The target is a HEPN domain-containing protein from Betaproteobacteria.

Target sequence: MKSALDLARRYLELADRDIVAFSKMKDDPDFHATTTCFHAQQGIEKCLKAVLVLHGIAFRKTHDLDELVDLLIARQIPHPFESTTLSVMNPYAVLLRYEDIEFAGVTPAEADKIVALVRRWAGEVVK

Starting nanobody binder, numbered sequentially along the chain: QVQLAESGGGLVQPGGSLRLSCSASGGWDSIWIMGWYRQAPGKQRELVASIWARGSGLTNYADSVKGRFTISRDNVEKRVYLEMNNLKPEDTAVYYCNALSKLDQYWGQGTQVTVSS

Predicted structure:
């Protein structure tokens, strides 16, 4: 029988797979920033889900980081970031499907700061 | 479901101006990025300008239109605009509104812009 903590740790393990991929890609110009930042977004998403699962909070199948942060806010779970800090990552969850979309996005270096912030928090909450 | 409707296209002389408008219905709050793309006959669709629908509204422009075109948004009216100045024959194309949302990408039907004497 799996505890909430066991499930939360599983989400962190899955987040770390994406964060490792992101870390290997972020300084390599052979990778397109969209592909690199997809892994950053996935890592962030899974960190949020890990904390939600730890607190027994249900969430929909979603890639929208704003929805996940709204659940943290509604349940008054402390977190060290504004919703708008994460919102800039949302398009990267879906951009790999749409090769022709261009926009003023974040750099891998900017994404790295967000990933580090969220991962550190999730690791402190999900011991 | 997001539905996009463009307006403002037409025939204009070189050096003239047009303003395109795109209304978004059925999901404005789910939209992350809005943009204008254009496609001339026999060419690939290309970016003209994009804008974040949320936050500070950062914009991106194709090099060929910088300084001549301005993208803007109206979050109350749920619209995006493209102000086109100093139009050139090379700007002749069908202009499409695009929205990228959390669920999907959406395209308008297109509006023709023709720059000819």
């Amino acid at each position: 029988m799996k505890s909430a903590l066991d499930l939360a740790r599983r989400y962190l393990e899955l987040a770390d797979r994406d964060i490792v991929a992101f870390s290997k890609m972020k300084d390599d110009p052979d990778f397109h920033a969209t592909t690199t930042c997809f892994h950053a977004q996935q890592g962030i998403e899974k960190c949020l889900k890990a904390v939600l699962v730890l607190h027994g909070i249900a969430f929909r199948k979603t890639h929208d980081l704003d929805e996940l942060v709204d659940l943290l806010i509604a349940r008054q779970i402390p977190h060290p970031f504004e919703s708008t800090t994460l919102s800039v990552m949302n398009p990267y969850a879906v951009l790999l499907r749409y090769e022709d979309i261009e926009f003023a996005g974040v750099t891998p270096a900017e994404a790295d700061k967000i990933v580090a912030l969220v991962r550190r928090w999730a690791g402190e909450v999900v011991k | 479901q997001v539905q996009l409707a463009e307006s403002g296209g037409g025939l204009v002389q070189p050096g003239g101006s047009l303003r395109l408008s795109c209304s978004a219905s059925g999901g404005w709050d789910s939209i992350w990025i809005m943009g204008w793309y254009r496609q001339a006959p026999g060419k690939q669709r290309e970016l003209v300008a994009s804008i974040w629908a949320r936050g500070s509204g950062l914009t991106n422009y194709a090099d060929s239109v910088k300084g001549r075109f301005t993208i803007s948004r109206d979050n109350v009216e749920k619209r995006v605009y493209l102000e086109m100045n100093n139009l050139k024959p090379e700007d002749t194309a069908v202009y499409y509104c695009n929205a990228l949302s959390k669920l999907d990408q959406y395209w308008g039907q297109g509006t023709q812009v023709t720059v000819s004497s």

Every structure and binding outcome here is predicted in silico rather than measured.

## Step 1: Position 58

What happens on changing the binder's CDR2 residue Leu58 to His?

Prediction: The design underperforms badly in silico. Leu58 only grazes target Ala104, yet with His the model cannot place the binder reliably. So light a contact does not explain the loss. The starting sequence remains the working design.

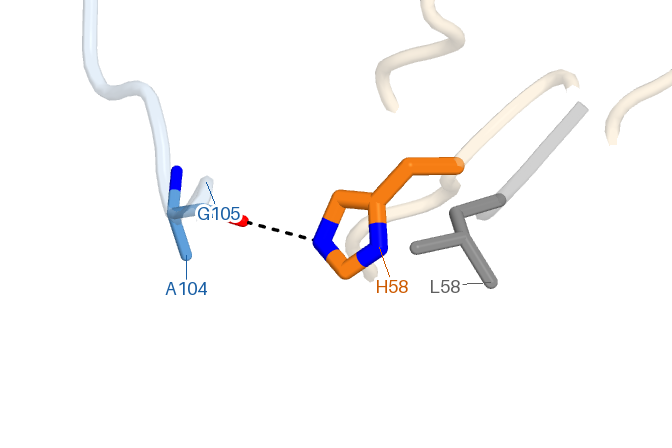
Leu58 to His near target Ala104 and Gly105, with the old side chain gray, the new one orange and target residues blue. These views use one predicted model apiece and draw its polar contacts as dashes; the description keeps to bonds found in a majority of the models.

## Step 2: CDR1 and CDR3

How does the binder fare with Ser30 to Arg in CDR1, plus Lys102 to Glu, Asp104 to Gly and Gln105 to Asn in CDR3?

Prediction: It is expected to be a stronger binder and becomes the working design. Lys102 pairs with target Asp64, whereas Glu forms a salt bridge with target Arg60 and hydrogen bonds to target Thr62, the His63 backbone and, through its own backbone, Arg97. Binder Trp32 now hydrogen bonds to Asp64.

Meanwhile, binder position 104 loses its hydrogen bond to target Tyr98, position 105 loses target Ile101, and the new Arg30 sits near the like-charged target Arg60. The glutamate's network plausibly outweighs these costs, though no edit is isolated.

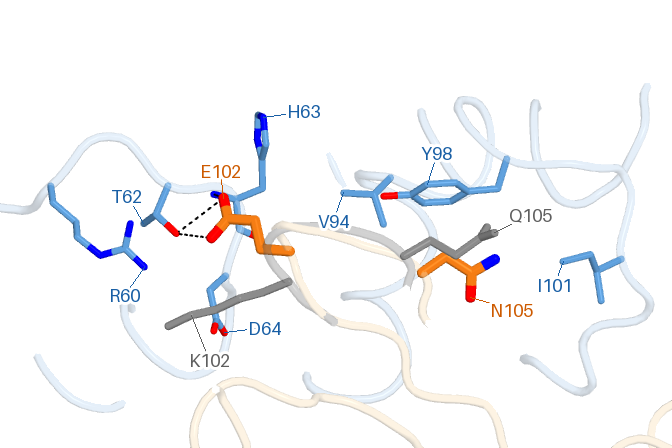
Lys102 to Glu and Gln105 to Asn, with target Arg60, Thr62, His63, Asp64 and Tyr98.

## Step 3: Methionine in CDR2

What does binder Leu58 to Met do?

Prediction: Computed binding is about the same. The flexible, nonpolar Met rests against target Val88, which Leu only brushes, but this brings no clear benefit. Leu58 stays.

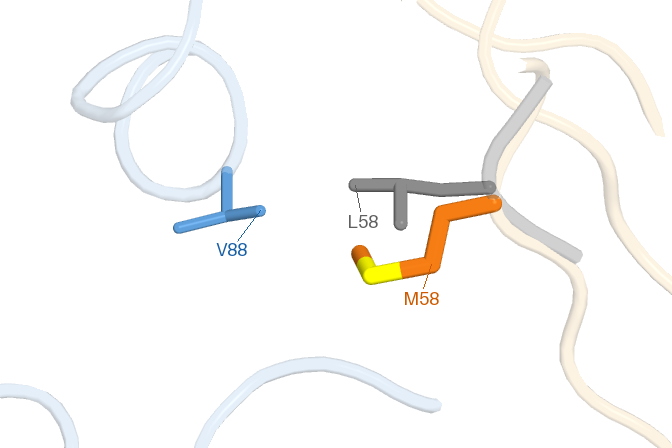
Leu58 to Met beside target Val88.

## Step 4: CDR2 and CDR3

What follows from the binder edits Arg54 to Trp, Gly55 to Ser, Glu102 to Ser and Gly104 to Ser?

Prediction: They are predicted to destabilize the complex greatly, and none is kept. Trp54 lies against target Ser87 and Val88, giving up arginine's contact with target Asp66 and salt bridge to Asp70. The short, neutral Ser102 loses the network around target Arg60, while positions 55 and 104 remain marginal. Lost charge pairing is a likely cause.

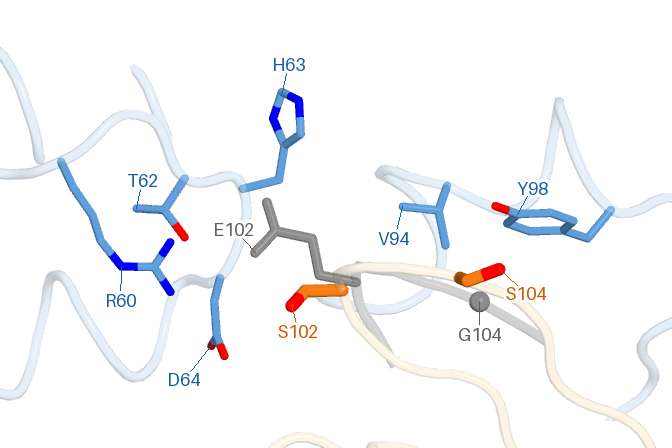
Glu102 to Ser and Gly104 to Ser, with target Arg60, Thr62, His63, Val94 and Tyr98.

## Step 5: Position 102

How does the binder respond to Glu102 to Asp alone?

Prediction: It is a far poorer predicted binder, so Glu102 stays. Asp keeps the hydrogen bond to target Thr62 but loses the links to target Arg60, His63 and Arg97. With the same charge and one less methylene, it apparently lacks the necessary reach.

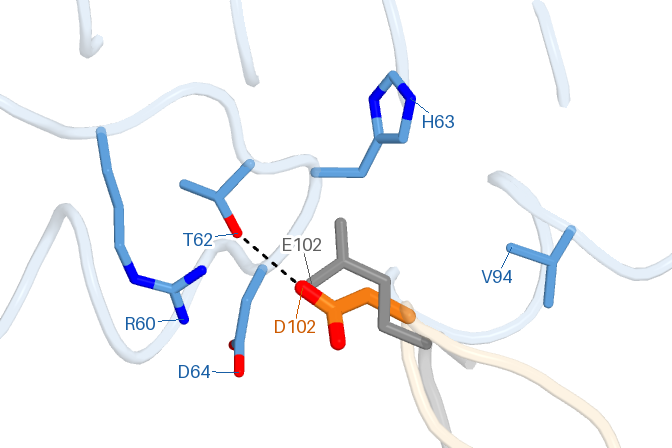
Glu102 to Asp near target Arg60, Thr62 and His63.

## Step 6: Positions 52 and 101

What comes of pairing the binder edits Trp52 to Gly in CDR2 and Ser101 to Asp in CDR3?

Prediction: The pair performs about the same in silico and is not adopted. Gly gives up tryptophan's packing against target Ser87, Val88, Pro91 and Phe103, while Asp101, like Ser, only skims target Val94. Binder Asn105 gains contacts with target Asp100 and Ile101. The large ring may be dispensable, or its loss may be offset.

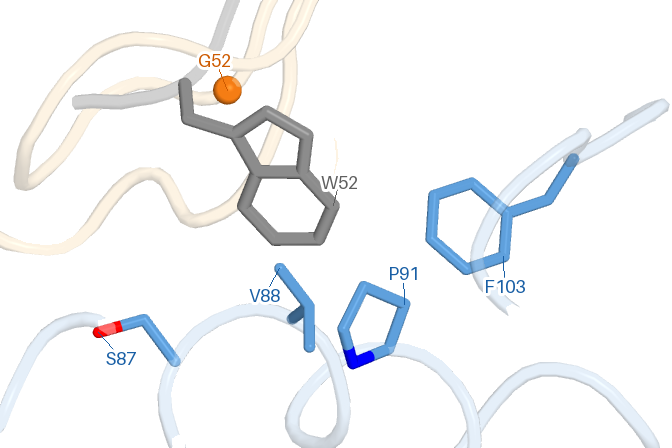
Trp52 to Gly, with target Ser87, Val88, Pro91 and Phe103.

## Step 7: Position 55

What is the effect of binder Gly55 to Ser by itself?

Prediction: Modelled binding hardly changes, and Gly55 stays. Gly lightly touches target Thr84, and Ser adds only glancing contact with target Ser87 and Val88. This suggests that the loss in step 4 comes from the other edits.

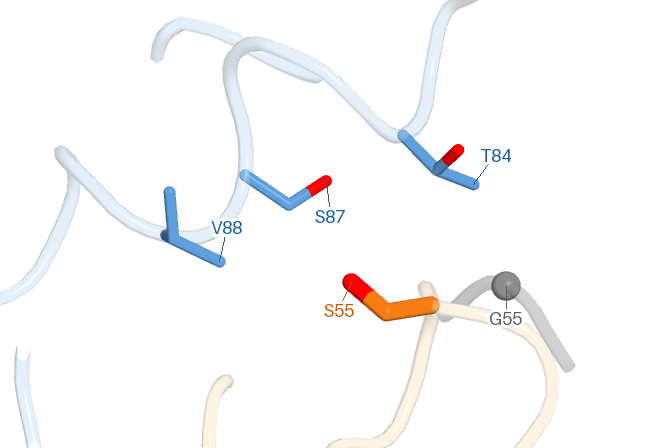
Gly55 to Ser near target Thr84, Ser87 and Val88.

## Step 8: Across the loops

How do Arg30 to Gly, Leu58 to Ile, Gly104 to Pro and Asn105 to Phe affect the binder?

Prediction: A much weaker binder is expected, and the edits are dropped. Gly30 and Ile58 make no lasting contact. Phe105 lies against target Tyr98 and Ile101, but binder Leu100 loses its packing with Tyr98. Proline's rigid backbone may distort CDR3, although the edits cannot be separated.

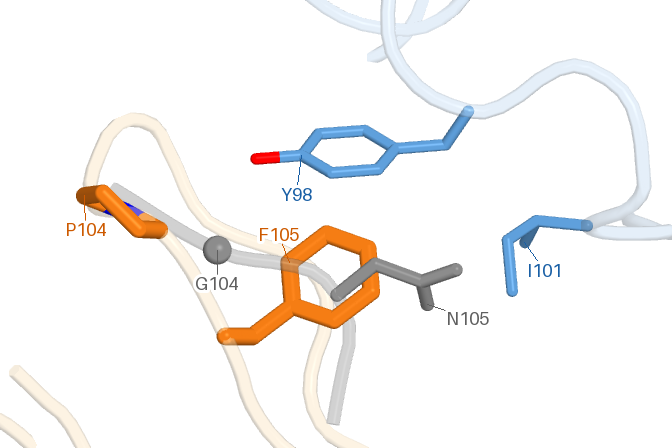
Asn105 to Phe and Gly104 to Pro beside target Tyr98 and Ile101.

## Step 9: Positions 32 and 58

What if the binder takes Trp32 to Ile in CDR1 and Leu58 to Phe in CDR2?

Prediction: It underperforms severely in silico, leaving the working design unchanged. Trp32 hydrogen bonds to target Asp64 and covers target Asn90, Pro91 and Val94, whereas the variant has no dependable pose. Ile offers neither the ring's breadth nor its hydrogen bond donor. Still, Phe58 could be responsible, given the result with another ring there in step 1.

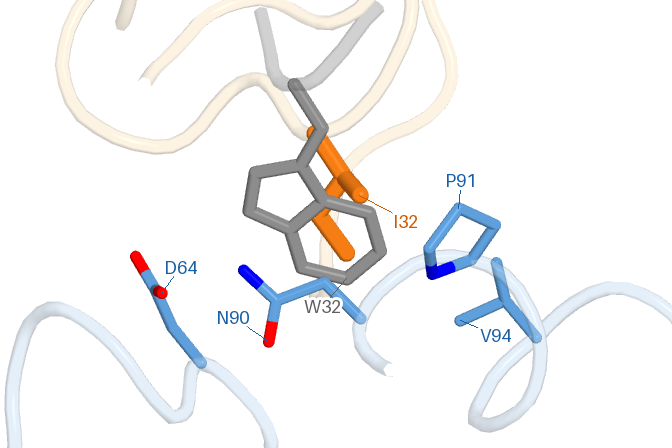
Trp32 to Ile, with target Asp64, Asn90, Pro91 and Val94.

## Step 10: Positions 55 and 101

Where do Gly55 to Met and Ser101 to Pro leave the binder?

Prediction: They are predicted to destabilize the complex markedly and are discarded. Met55 settles more closely against target Thr84 and Pro101 still only skims target Val94, but binder Trp52 loses target Pro91. Removing a glycine and adding a proline both restrict the backbone, so altered loop shape is a possible cause.

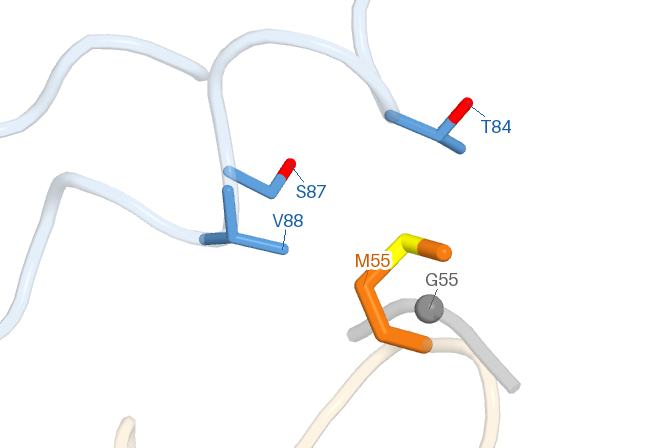
Gly55 to Met near target Thr84, Ser87 and Val88, with the old binder laid onto the new pose.

## Step 11: Positions 100 and 105

What results from Leu100 to Tyr and Asn105 to Gly in the binder's CDR3?

Prediction: This is a much poorer predicted binder, and neither edit is kept. Leu100 nestles among target Pro91, Val94 and Tyr98, whereas Tyr contacts target Leu95 instead. Gly105 also gives up most contact with Tyr98. The bulkier tyrosine may fit this nonpolar patch poorly, though either edit could contribute.

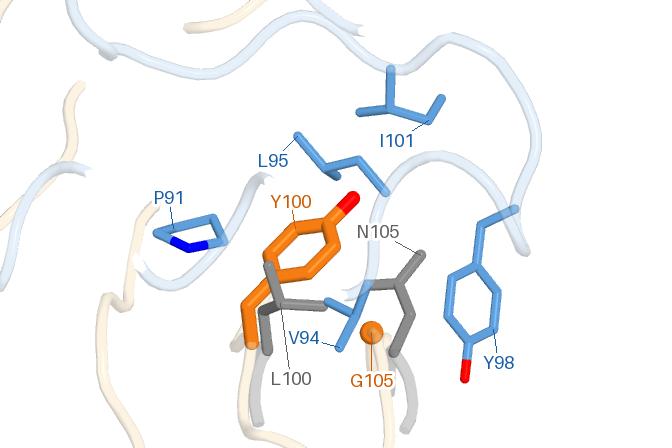
Leu100 to Tyr and Asn105 to Gly, with target Pro91, Val94, Leu95, Tyr98 and Ile101.

## Step 12: Position 52

How does binder Trp52 to Ile compare with the working design?

Prediction: It outperforms the working design in silico and replaces it. Of tryptophan's partners, Ile keeps only target Phe103. Elsewhere, binder Trp32 gains target Ala93, and binder Asn105 gains a hydrogen bond to target Asp100 and packing with Ile101. A smaller side chain may let the binder seat better, although Gly, alongside another edit, brings no gain in step 6.

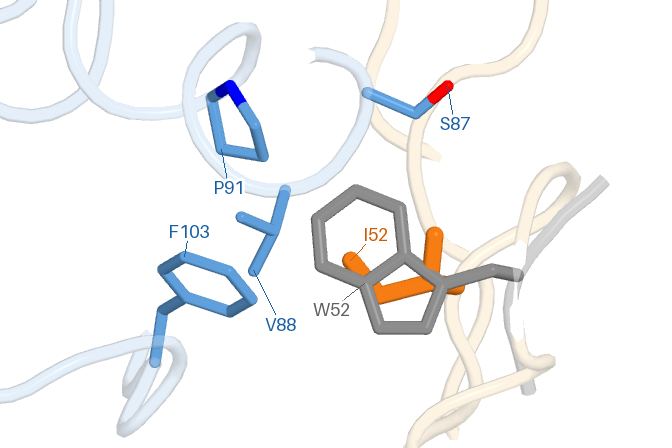
Trp52 to Ile, with target Ser87, Val88, Pro91 and Phe103.

## Step 13: Edits in each loop

What do the binder edits Ile33 to Trp, Gly55 to Thr, Leu58 to Thr and Gly104 to Met do together?

Prediction: Expected binding stays roughly level, and none is carried forward. Trp33 adds target Pro91 to isoleucine's contact with Phe103, and Thr58 meets target Val88, while positions 55 and 104 stay peripheral. However, binder Trp32 loses target Pro91 and Ala93, and binder Ile52 loses Phe103. Gains and losses may cancel.

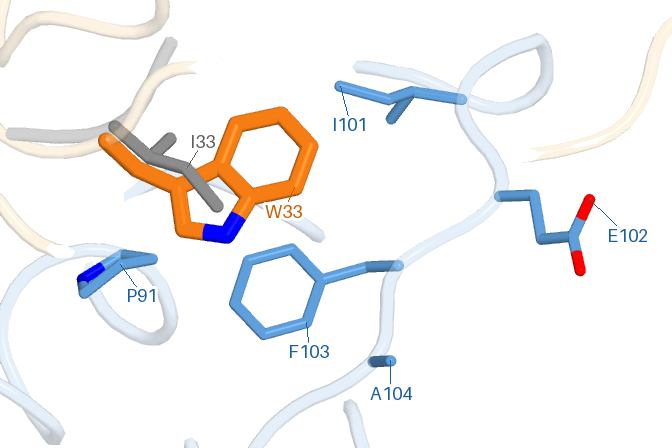
Ile33 to Trp near target Pro91 and Ile101 through Ala104.

## Step 14: Position 101

What happens with binder Ser101 to Thr?

Prediction: The complex is predicted to be about as stable, and Ser101 stays. Both small hydroxyl side chains merely brush target Val94, so the added methyl seems to have little to engage.

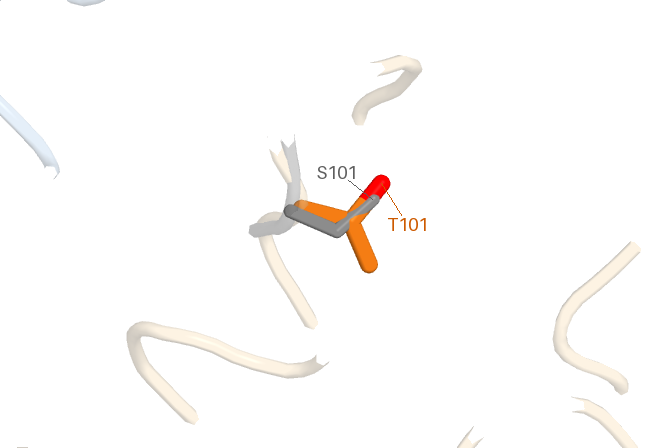
Ser101 to Thr, with no target residue close enough to be drawn.

## Step 15: Positions 30 and 52

How does the binder fare with Arg30 to Gln and Ile52 to Asn?

Prediction: The pair is predicted to stabilize the complex and enters the working design. Gln30 removes a positive charge near target Arg60, at the cost of a salt bridge to target Glu67. Asn52 trades packing against target Phe103 for a hydrogen bond to the target Ala104 backbone.

Binder Ser50 also bonds to the backbone of target Glu102, and binder Arg54 swaps target Asp70 for Asp64. Reduced repulsion and better backbone pairing could both contribute.

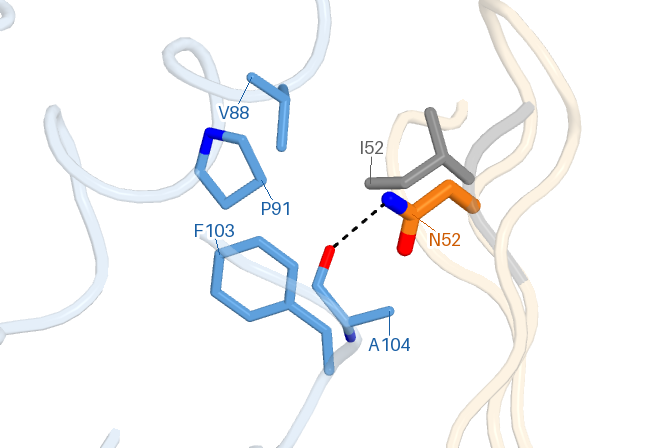
Ile52 to Asn, with target Val88, Pro91, Phe103 and Ala104.

## Step 16: Positions 103 and 105

What is the outcome of Leu103 to Tyr and Asn105 to Gln in the binder's CDR3?

Prediction: The variant is expected to be a weaker binder and is set aside. Leu103 only grazes target Tyr98, whereas Tyr hydrogen bonds to target Arg60. Gln105, like Asn, rests against target Tyr98 and Ile101. These contacts do not explain the decline.

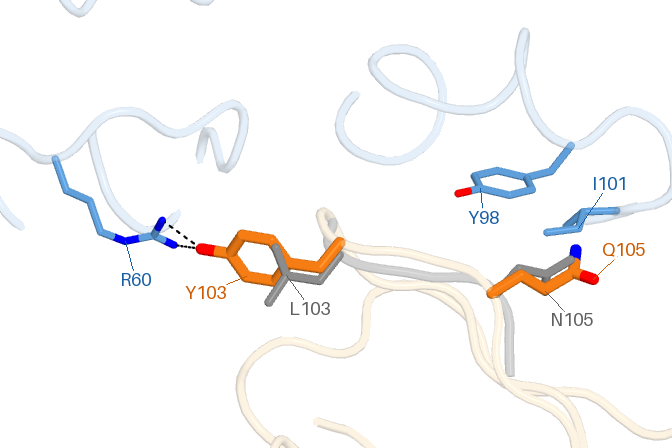
Asn105 to Gln and Leu103 to Tyr, with target Arg60, Tyr98 and Ile101.

## Step 17: Positions 54 and 58

What follows from Arg54 to Tyr and Leu58 to Ile in the binder's CDR2?

Prediction: The design underperforms by a wide margin in silico and is not kept. Neutral Tyr cannot replace arginine's salt bridges to target Asp64 and Asp66. Ile58 fits more closely against target Ala104, but binder Ser50 and Asn52 lose their hydrogen bonds to the target backbone. Lost charge pairing probably matters, though Ile58 may share the blame.

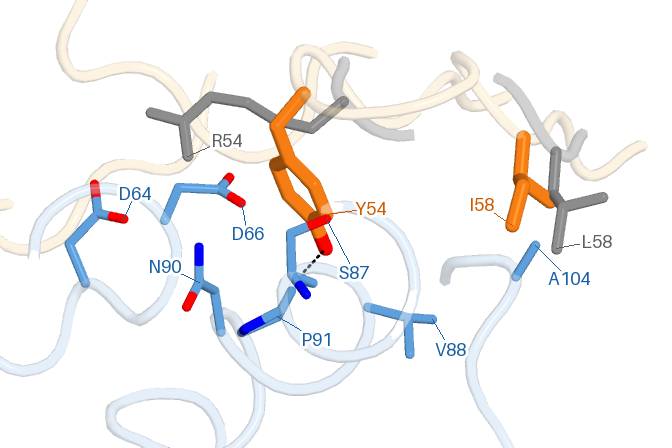
Arg54 to Tyr and Leu58 to Ile, with target Asp64, Asp66, Ser87 and Ala104.

## The resulting design

The overall best is the working design from step 15, a far better predicted binder than the start, with a confidently modelled interface. It carries Ser30 to Gln, Trp52 to Asn, Lys102 to Glu, Asp104 to Gly and Gln105 to Asn.

Final sequence: QVQLAESGGGLVQPGGSLRLSCSASGGWDQIWIMGWYRQAPGKQRELVASINARGSGLTNYADSVKGRFTISRDNVEKRVYLEMNNLKPEDTAVYYCNALSELGNYWGQGTQVTVSS

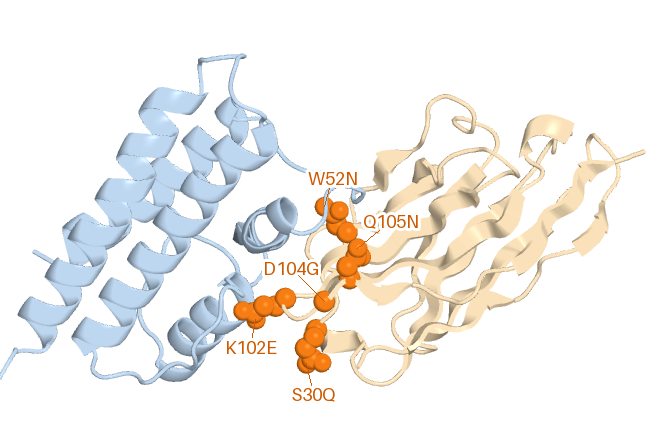
The whole final complex, with the target pale blue, the binder pale orange and side chains that differ from the start as orange spheres.

## What this target wants

The predictions favor complementary charges with enough reach. The clearest case is binder Glu102, facing target Arg60, Thr62 and His63, where even Asp falls short. Binder Arg54 suits target Asp64 and Asp66.

They also favor nonpolar cover around target Pro91, Val94, Tyr98 and Phe103, supplied by binder Trp32, Ile33 and Leu100, though these positions, like 54, are only edited in combination. At binder position 52, medium size is preferred: Ile, or Asn together with Gln30. Binder Tyr37, Ser50 and Asn52 provide hydrogen bonds to the target backbone at Glu102 and Ala104.

The predictions disfavor His at binder position 58, along with combinations that remove Trp32, Arg54 or Leu100 or put proline at 101 or 104. An added contact at the rim does not by itself promise stronger predicted binding.